# An antibody meets the HRDC domain of ribonuclease D

Let us begin with a glutamate. It projected from a helix of our target, the HRDC domain of ribonuclease D from Gluconacetobacter diazotrophicus, and the heavy-chain loops of an antibody Fv gathered around it. Every complex we will discuss was modeled, and every binding outcome was predicted from those models rather than measured.

The target: NRRMLGVLRAITAWREREAQRVNVPRQRLLKDESLLEIAATAPADVDALARIRGVSRGFAEGKSGTGILEAVAAARALPDGA

The starting antibody: VH: QVQLQESGPGLVKPSETLSLTCTVSGFSVTEYSQHWVRQAPGKGLEWLGVIYASGNTYYNTPFTSRLTISVDTSKNQFSLKLSSVTAADTAVYYCARMYATAFDHWGQGTLVTVSS VL: EIVLTQSPDFQSVTPKEKVTITCRASQSIGNSLHWYQQKPDQSPKLLIKHAKTLVSGIPSRFSGSGSGTDFTLTINSLEAEDAATYYCQQSGGAPYTFGQGTKLEIK

Folding the sequences together gives this model.
């Protein structure tokens, strides 16, 4: 749906920028499978994000998790249908 | 040590543009999202908007037509412009950083009065 | 928009007593609820993040509980320095919002 696509777009963009900033392959930073699960479940908090396969609690609680959860929060404001 | 500090004119005339700068030290404005929050005298806290590390912005609904948040990476600063102000925009304005989804550091706040 | 409603708006309390402040969200936000203390003429200070996590340097008499829509801040033996206004804030959905505040005074 539109919300899922919005989350997916935002997290993909975040991953690309962060991978460039820290100079690592994007799959090492966050695997595609984890990215898709985040888009599908739209975790509302750190605990929900940390339950995603490939996401450690340290990642979820830190700078990266903050960025992902901010992207999810922004996308959740989008109308689901239209 | 992380610090944020607001600066700008304390008095703005109605219909003009309120302009504030937040100067940041202890971290780069490009590492975290930067937020503006205000508090009218005697009232509660109101979130205005954010500029993300990407440079994208999100503004609270009442402010979408009047608010601009921008960043100056060379000075490690970010700024707020609020156009067409009225007395209702009189408030203490805070800049704040989000980390672990909470506002862990705030500036000291600056009072802006909108008055003839 | 997610509305946060705090209760009570105001409470006058005797030192050493237990204080409970509630925050109710208009829709589920998981544990993305944070508590701030604000003293007169000061900026807000983060006390508790993620509903229950006490921030380093905050006295252990402060605690938080809840998830989803119903959240509680507890001060478990009030001290005079705790007189302040307390705000809850959600980060589960933009635009981010604050509760209306709870002003706590010492009798």
């Amino acid at each position: 749906n539109r919300r899922m696509l919005g989350v997916l777009r935002a997290i993909t963009a975040w991953r690309e920028r962060e991978a460039q900033r820290v100079n690592v392959p994007r799959q090492r930073l966050l695997k595609d499978e984890s990215l898709l699960e985040i888009a599908a479940t739209a975790p509302a908090d750190v605990d929900a994000l940390a339950r995603i396969r490939g996401v450690s609690r340290g990642f979820a609680e830190g700078k990266s998790g903050t960025g992902i959860l901010e992207a999810v929060a922004a996308a959740r404001a989008l109308p689901d249908g239209a | 040590q992380v610090q944020l500090q607001e600066s700008g004119p304390g008095l703005v005339k109605p219909s003009e543009t309120l302009s504030l700068t937040c100067t940041v030290s202890g971290f780069s404005v490009t590492e975290y999202s930067q937020h503006w929050v205000r508090q009218a005298p005697g009232k509660g806290l109101e979130w205005l908007g954010v500029i993300y590390a990407s440079g994208n912005t999100y503004y609270n609904t009442p402010f979408t037509s009047r608010l601009t948040i921008s960043v100056d990476t060379s000075k490690n600063q970010f700024s707020l412009k609020l156009s067409s102000v009225t007395a209702a925009d009189t408030a203490v304005y805070y800049c704040a950083r989000m980390y672990a989804t909470a506002f862990d550091h705030w500036g000291q706040g600056t009072l802006v009065t909108v008055s003839s | 928009e997610i509305v946060l409603t705090q209760s009570p708006d105001f409470q006058s309390v005797t030192p050493k007593e237990k204080v409970t402040i509630t925050c109710r969200a208009s829709q589920s936000i998981g544990n993305s609820l944070h508590w701030y203390q604000q003293k007169p003429d000061q900026s807000p200070k983060l006390l508790i993040k993620h509903a229950k996590t006490l921030v380093s340097g905050i006295p252990s008499r402060f605690s938080g509980s809840g998830s989803g829509t119903d959240f509680t801040l507890t001060i478990n033996s009030l001290e005079a320095e705790d007189a302040a206004t307390y705000y809850c804030q959600q980060s589960g959905g933009a635009p981010y919002t604050f509760g209306q505040g709870t002003k706590l005074e010492i009798k």

Antibody residues carry H: or L: for the heavy or light chain and are numbered sequentially along each; target residues have no prefix.

Our glutamate, E70, initially accepted hydrogen bonds from H:S33 and H:H35, with H:Y52 and H:M98 resting against it. H:E31 formed a salt bridge with K63, while the light chain held A44 through D47 and met the helix at A73.

## 1. H:Y99H/L:I29L

H:Y99H/L:I29L, compared with the starting antibody, produced equivalent predicted binding. In CDR-H3, histidine lay against G62 as tyrosine had, suggesting that either ring could cover this glycine. In CDR-L1, leucine only grazed A44 and D45, like the isoleucine before it. The starting design remained the running best.

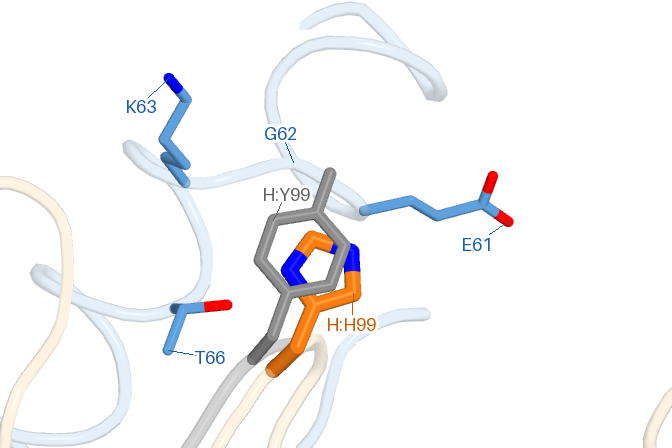
H:Y99H is shown with the old side chain in gray, the new one in orange, and target residues E61, G62, K63 and T66 in blue. The close-ups each come from a single predicted structure, whose polar contacts are dashed; the text follows the consensus of the predictions, so the two can differ.

## 2. L:Y96H

Engineered into the running best, L:Y96H was predicted to preserve binding. The CDR-L3 tyrosine had rested on A73, which the smaller histidine hardly reached. Across the interface, R17 traded its contact with H:S54 for a hydrogen bond to the H:A53 backbone. The lost packing seemed either cheap or compensated, and the tyrosine stayed.

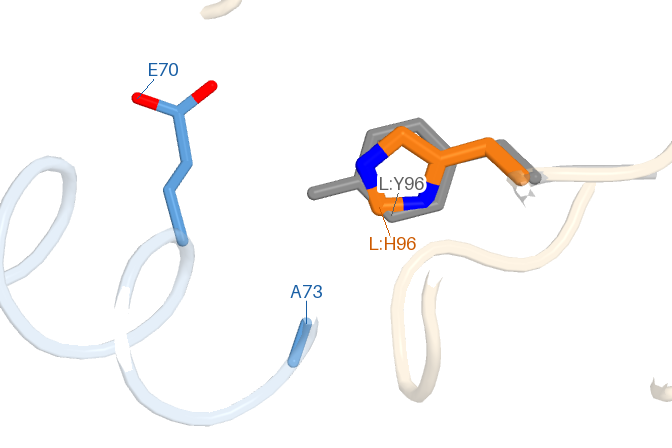
L:Y96H is shown beside target residues E70 and A73.

## 3. H:S54Q

When H:S54Q was introduced into the running best, predicted binding improved. The CDR-H2 serine had touched R17; the longer glutamine settled against A74, and the whole antibody shifted. H:Y52 moved from E70 to A73, and H:Y32 from K63 to T66. E70 gained a hydrogen bond from the H:S33 backbone and lost the one from H:H35.

With so much moving, the benefit may have come from the new pose more than from any single glutamine contact. This variant became the running best.

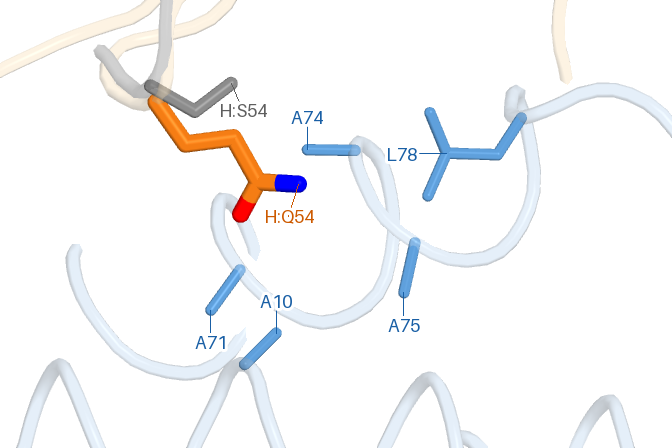
H:S54Q is shown near target residues A10, A71, A74, A75 and L78, with the old binder laid onto the new pose.

## 4. H:Y52F/H:A100N

Next came H:Y52F/H:A100N, and its computed consequence for complex formation was a loss. Phenylalanine covered A73, A74 and A77 just as tyrosine had. In CDR-H3, alanine had bonded to T66 through its backbone; asparagine also hydrogen-bonded to T66 and reached V46, but neighboring H:Y99 lost its hold on K63.

Perhaps the larger side chain disturbed the loop, although this pair could not tell us which replacement was responsible. Neither was kept.

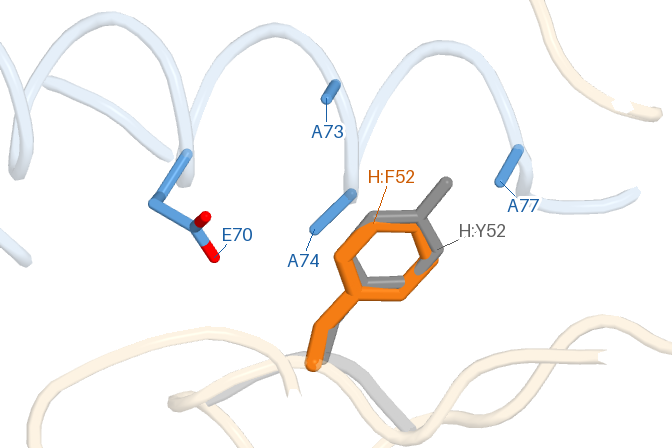
H:Y52F is shown with target residues E70, A73, A74 and A77.

## 5. L:G92F

The change here was L:G92F, and the predicted effect was a tighter hold on the target. Glycine, having no side chain, had scarcely met A44. Phenylalanine laid a ring against it, and the backbone at this CDR-L3 position gained a hydrogen bond to R76.

An alanine offers a small nonpolar surface, so covering it plausibly helped, as may the new bond. The replacement was carried forward.

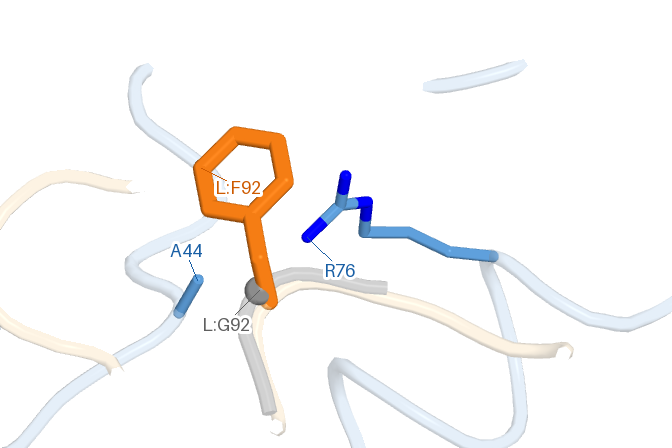
L:G92F is shown with target residues A44 and R76.

## 6. H:Y99K/L:F92Y

Carrying H:Y99K/L:F92Y, the antibody was expected to attach slightly more firmly. L:Y92 retained the phenylalanine's contacts and added packing and another hydrogen bond with R76. H:K99 gave up the tyrosine's grip on K63 and T66, merely brushing E61 and T66.

The pose shifted again. H:Q54 now bonded to the backbone of W14, and the H:T30 backbone to R21, while the salt bridge between H:E31 and K63 disappeared. This comparison alone could not apportion the small gain, and both replacements entered the running best.

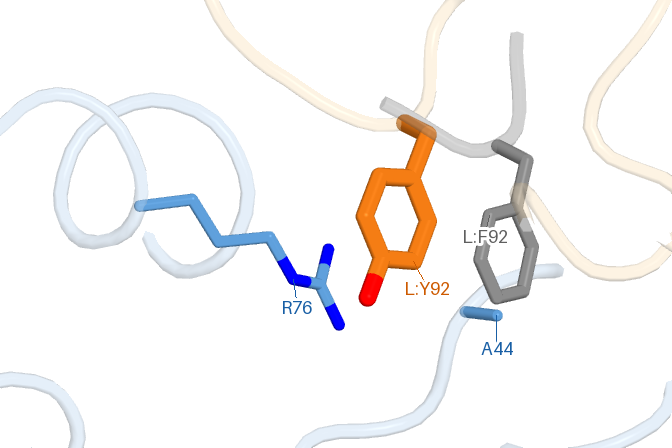
L:F92Y is shown beside target residues A44 and R76.

## 7. H:A100N

H:A100N, compared with the running best, produced looser predicted binding. Alanine had nestled against E61 while its backbone bonded to T66; asparagine made only glancing contact with either. Farther away, H:Q54 let go of W14.

Notice that this time the asparagine came alone. Both variants containing it had fared worse, which suggested that a small side chain helped seat this loop. Alanine stayed.

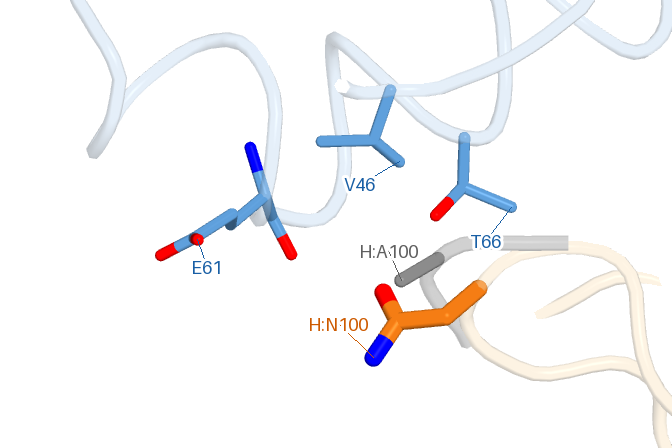
H:A100N is shown with target residues V46, E61 and T66.

## 8. L:Y92F

Engineered into the running best, L:Y92F preserved modeled binding. Removing the hydroxyl cost the side-chain hydrogen bond to R76, but the ring still lay against A44 and R76, and the backbone bond survived. H:E31 also recovered its salt bridge with K63.

The hydroxyl therefore looked dispensable, hinting that the slight gain in variant 6 owed more to H:Y99K, although the lysine's sparse contacts did not explain why. The running best kept L:Y92.

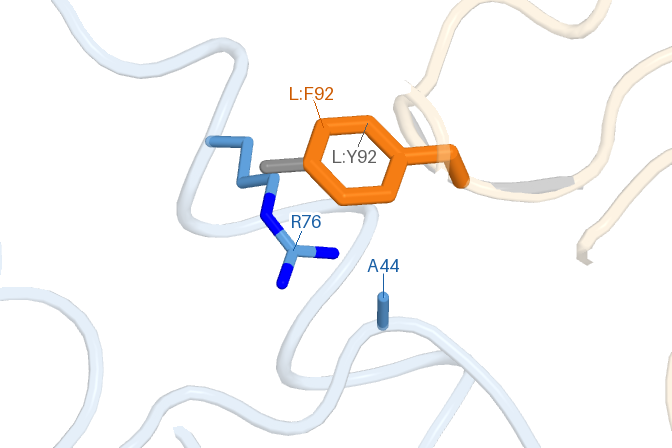
L:Y92F is shown next to target residues A44 and R76.

## 9. H:T101N

When H:T101N was introduced, predicted binding was left essentially unchanged. Threonine had leaned on L69, whereas the more polar asparagine only skimmed that leucine and A44 through V46. Light-chain hydrogen bonds to D47 and A44 were lost, but H:Y32 gained packing against G62 and T66, possibly offsetting the cost. The replacement was not retained.

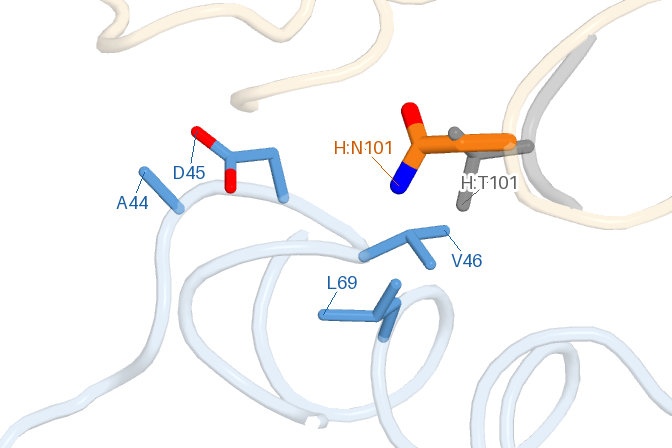
H:T101N is shown among target residues A44, D45, V46 and L69.

## 10. L:Y92W

For L:Y92W, the computed consequence for complex formation was a slight loss. Tryptophan still covered A44 and R76 and kept the backbone bond. It lacked tyrosine's side-chain bond to R76, but so had phenylalanine, without penalty.

Bulk was the likelier explanation: L:N31 lost its packing and backbone bond with D45, as though the larger ring had nudged CDR-L1. Tyrosine remained.

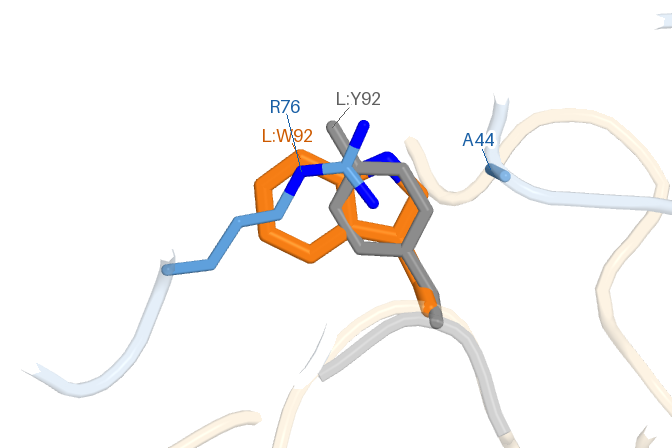
L:Y92W is shown with target residues A44 and R76.

## 11. H:Q54Y

The next change was H:Q54Y, and the predicted hold was neither tighter nor looser. In the current pose, glutamine lay along W14, R17 and E18, hydrogen-bonding to E18 and the W14 backbone. Tyrosine covered the same residues and bonded to W14, though not to E18. A polar aromatic could apparently stand in for the amide, but the running best did not change.

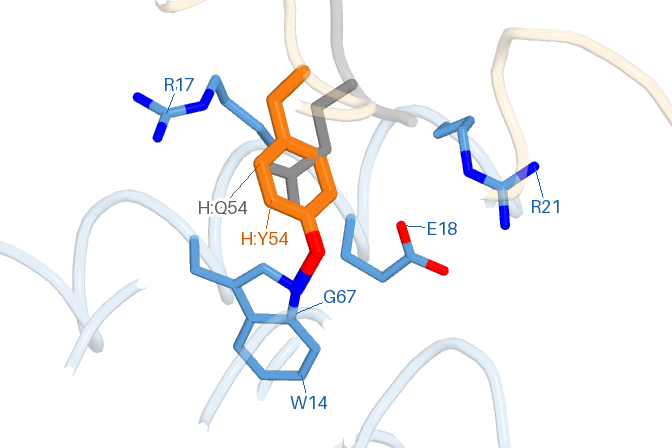
H:Q54Y is shown with target residues W14, R17, E18, R21 and G67.

## 12. H:A53T/H:Q54S

Carrying H:A53T/H:Q54S, the antibody was expected to attach about as firmly as before. Serine surrendered the contacts with W14 and E18 but still touched R17. Threonine, replacing an alanine that had hardly reached R21, formed a hydrogen bond to R17.

Elsewhere, H:E31 paired with K63 again and H:H35 with E70, while bonds to R21 and A44 lapsed. The exchanges seemed to balance, and neither replacement was adopted.

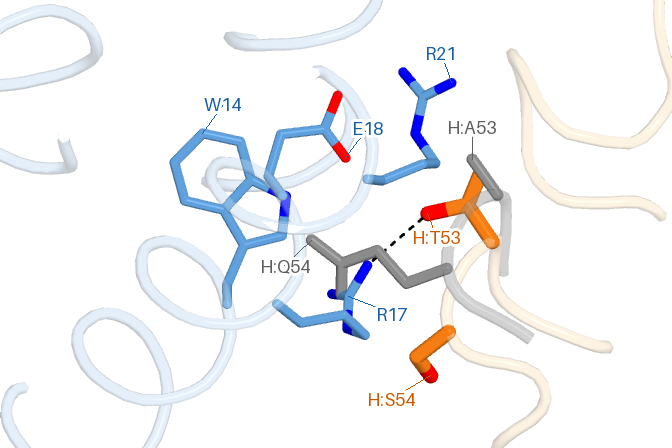
H:A53T/H:Q54S is shown with target residues W14, R17, E18 and R21.

## 13. H:S33G/H:T101L

H:S33G/H:T101L, set against the running best, produced equivalent computed binding. Glycine removed the CDR-H1 serine's hydrogen bond to E70. Leucine kept threonine's contact with L69 and extended to E70, which also regained its bond from H:H35.

Our glutamate had changed partners. The replacements might have canceled each other or each mattered little; both were left behind.

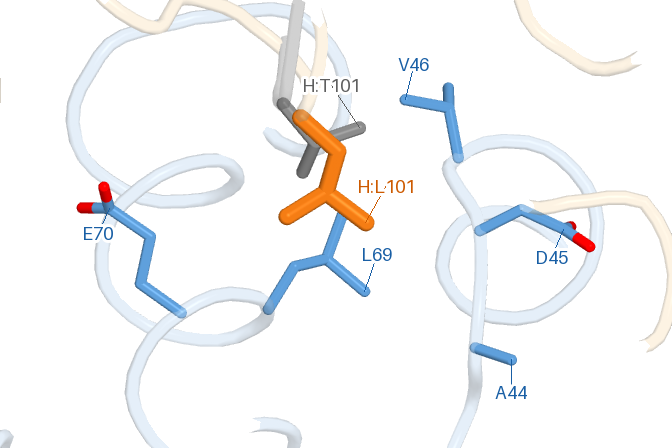
H:T101L is shown among target residues A44, D45, V46, L69 and E70.

## 14. H:Q54S

Engineered into the running best on its own, H:Q54S was predicted to preserve binding. The glutamine's contacts along W14, R17 and E18 dwindled to a faint touch on R17, while H:E31 and H:H35 regained their bonds to K63 and E70.

Recall that the opposite replacement had helped in variant 3. Glutamine's advantage apparently depended on the surrounding sequence and pose, both of which had since changed. It nevertheless stayed in the running best.

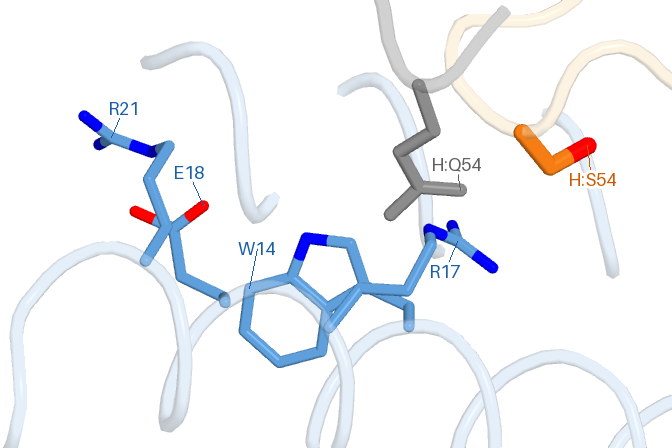
H:Q54S is shown beside target residues W14, R17, E18 and R21.

## 15. H:Q54D

When H:Q54D was introduced, predicted binding was weakened. Aspartate formed a salt bridge with R17 but lost glutamine's contacts with W14 and E18.

Serine had lost those too without harm, so we need another explanation. Plausibly, the negative charge sat poorly near E18, or cost more to strip of water than the salt bridge repaid. The replacement was dropped.

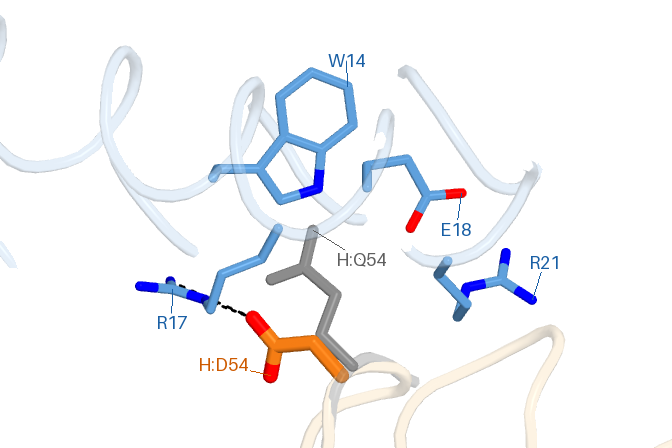
H:Q54D is shown with target residues W14, R17, E18 and R21.

## What the target asked of a binder

The overall best was variant 6, which differed from the start by H:S54Q/H:Y99K/L:G92Y. Its predicted binding was far better than the starting antibody's, and its interface was modeled with confidence.

Its sequence: VH: QVQLQESGPGLVKPSETLSLTCTVSGFSVTEYSQHWVRQAPGKGLEWLGVIYAQGNTYYNTPFTSRLTISVDTSKNQFSLKLSSVTAADTAVYYCARMKATAFDHWGQGTLVTVSS VL: EIVLTQSPDFQSVTPKEKVTITCRASQSIGNSLHWYQQKPDQSPKLLIKHAKTLVSGIPSRFSGSGSGTDFTLTINSLEAEDAATYYCQQSYGAPYTFGQGTKLEIK

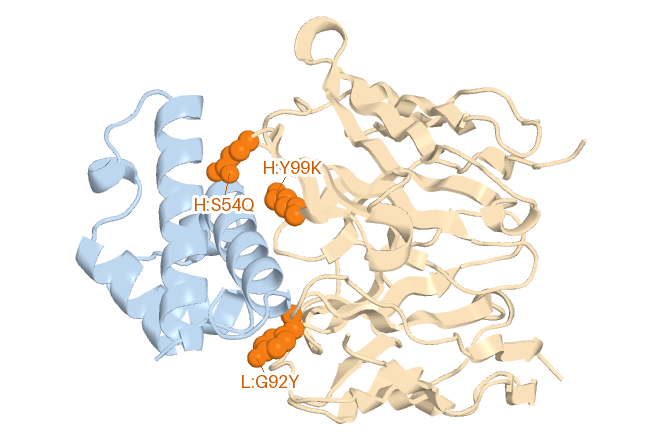
The whole final complex is shown with the target in pale blue, the binder in pale orange, and the side chains of H:S54Q/H:Y99K/L:G92Y as orange spheres.

So what should you take away? The predictions most clearly favored phenylalanine or tyrosine at L:92, against A44 and R76, and a small alanine at H:100, with its backbone bonded to T66. At H:54 they favored an uncharged side chain able to hydrogen-bond, with glutamine, tyrosine and serine comparable in the final setting. Lysine at H:99 was at most a modest advantage.

Around these, the modeled interface rested on H:S33, H:Y52 and H:M98 at E70, on L:N31, L:S32 and L:H50 along A44 through D47, and on the L:A94 backbone at A73, though most of these were never varied. H:101 and L:96 tolerated the alternatives tried.

The predictions argued against asparagine at H:100, mildly against tryptophan at L:92, and against aspartate at H:54, even with an arginine there to pair with it.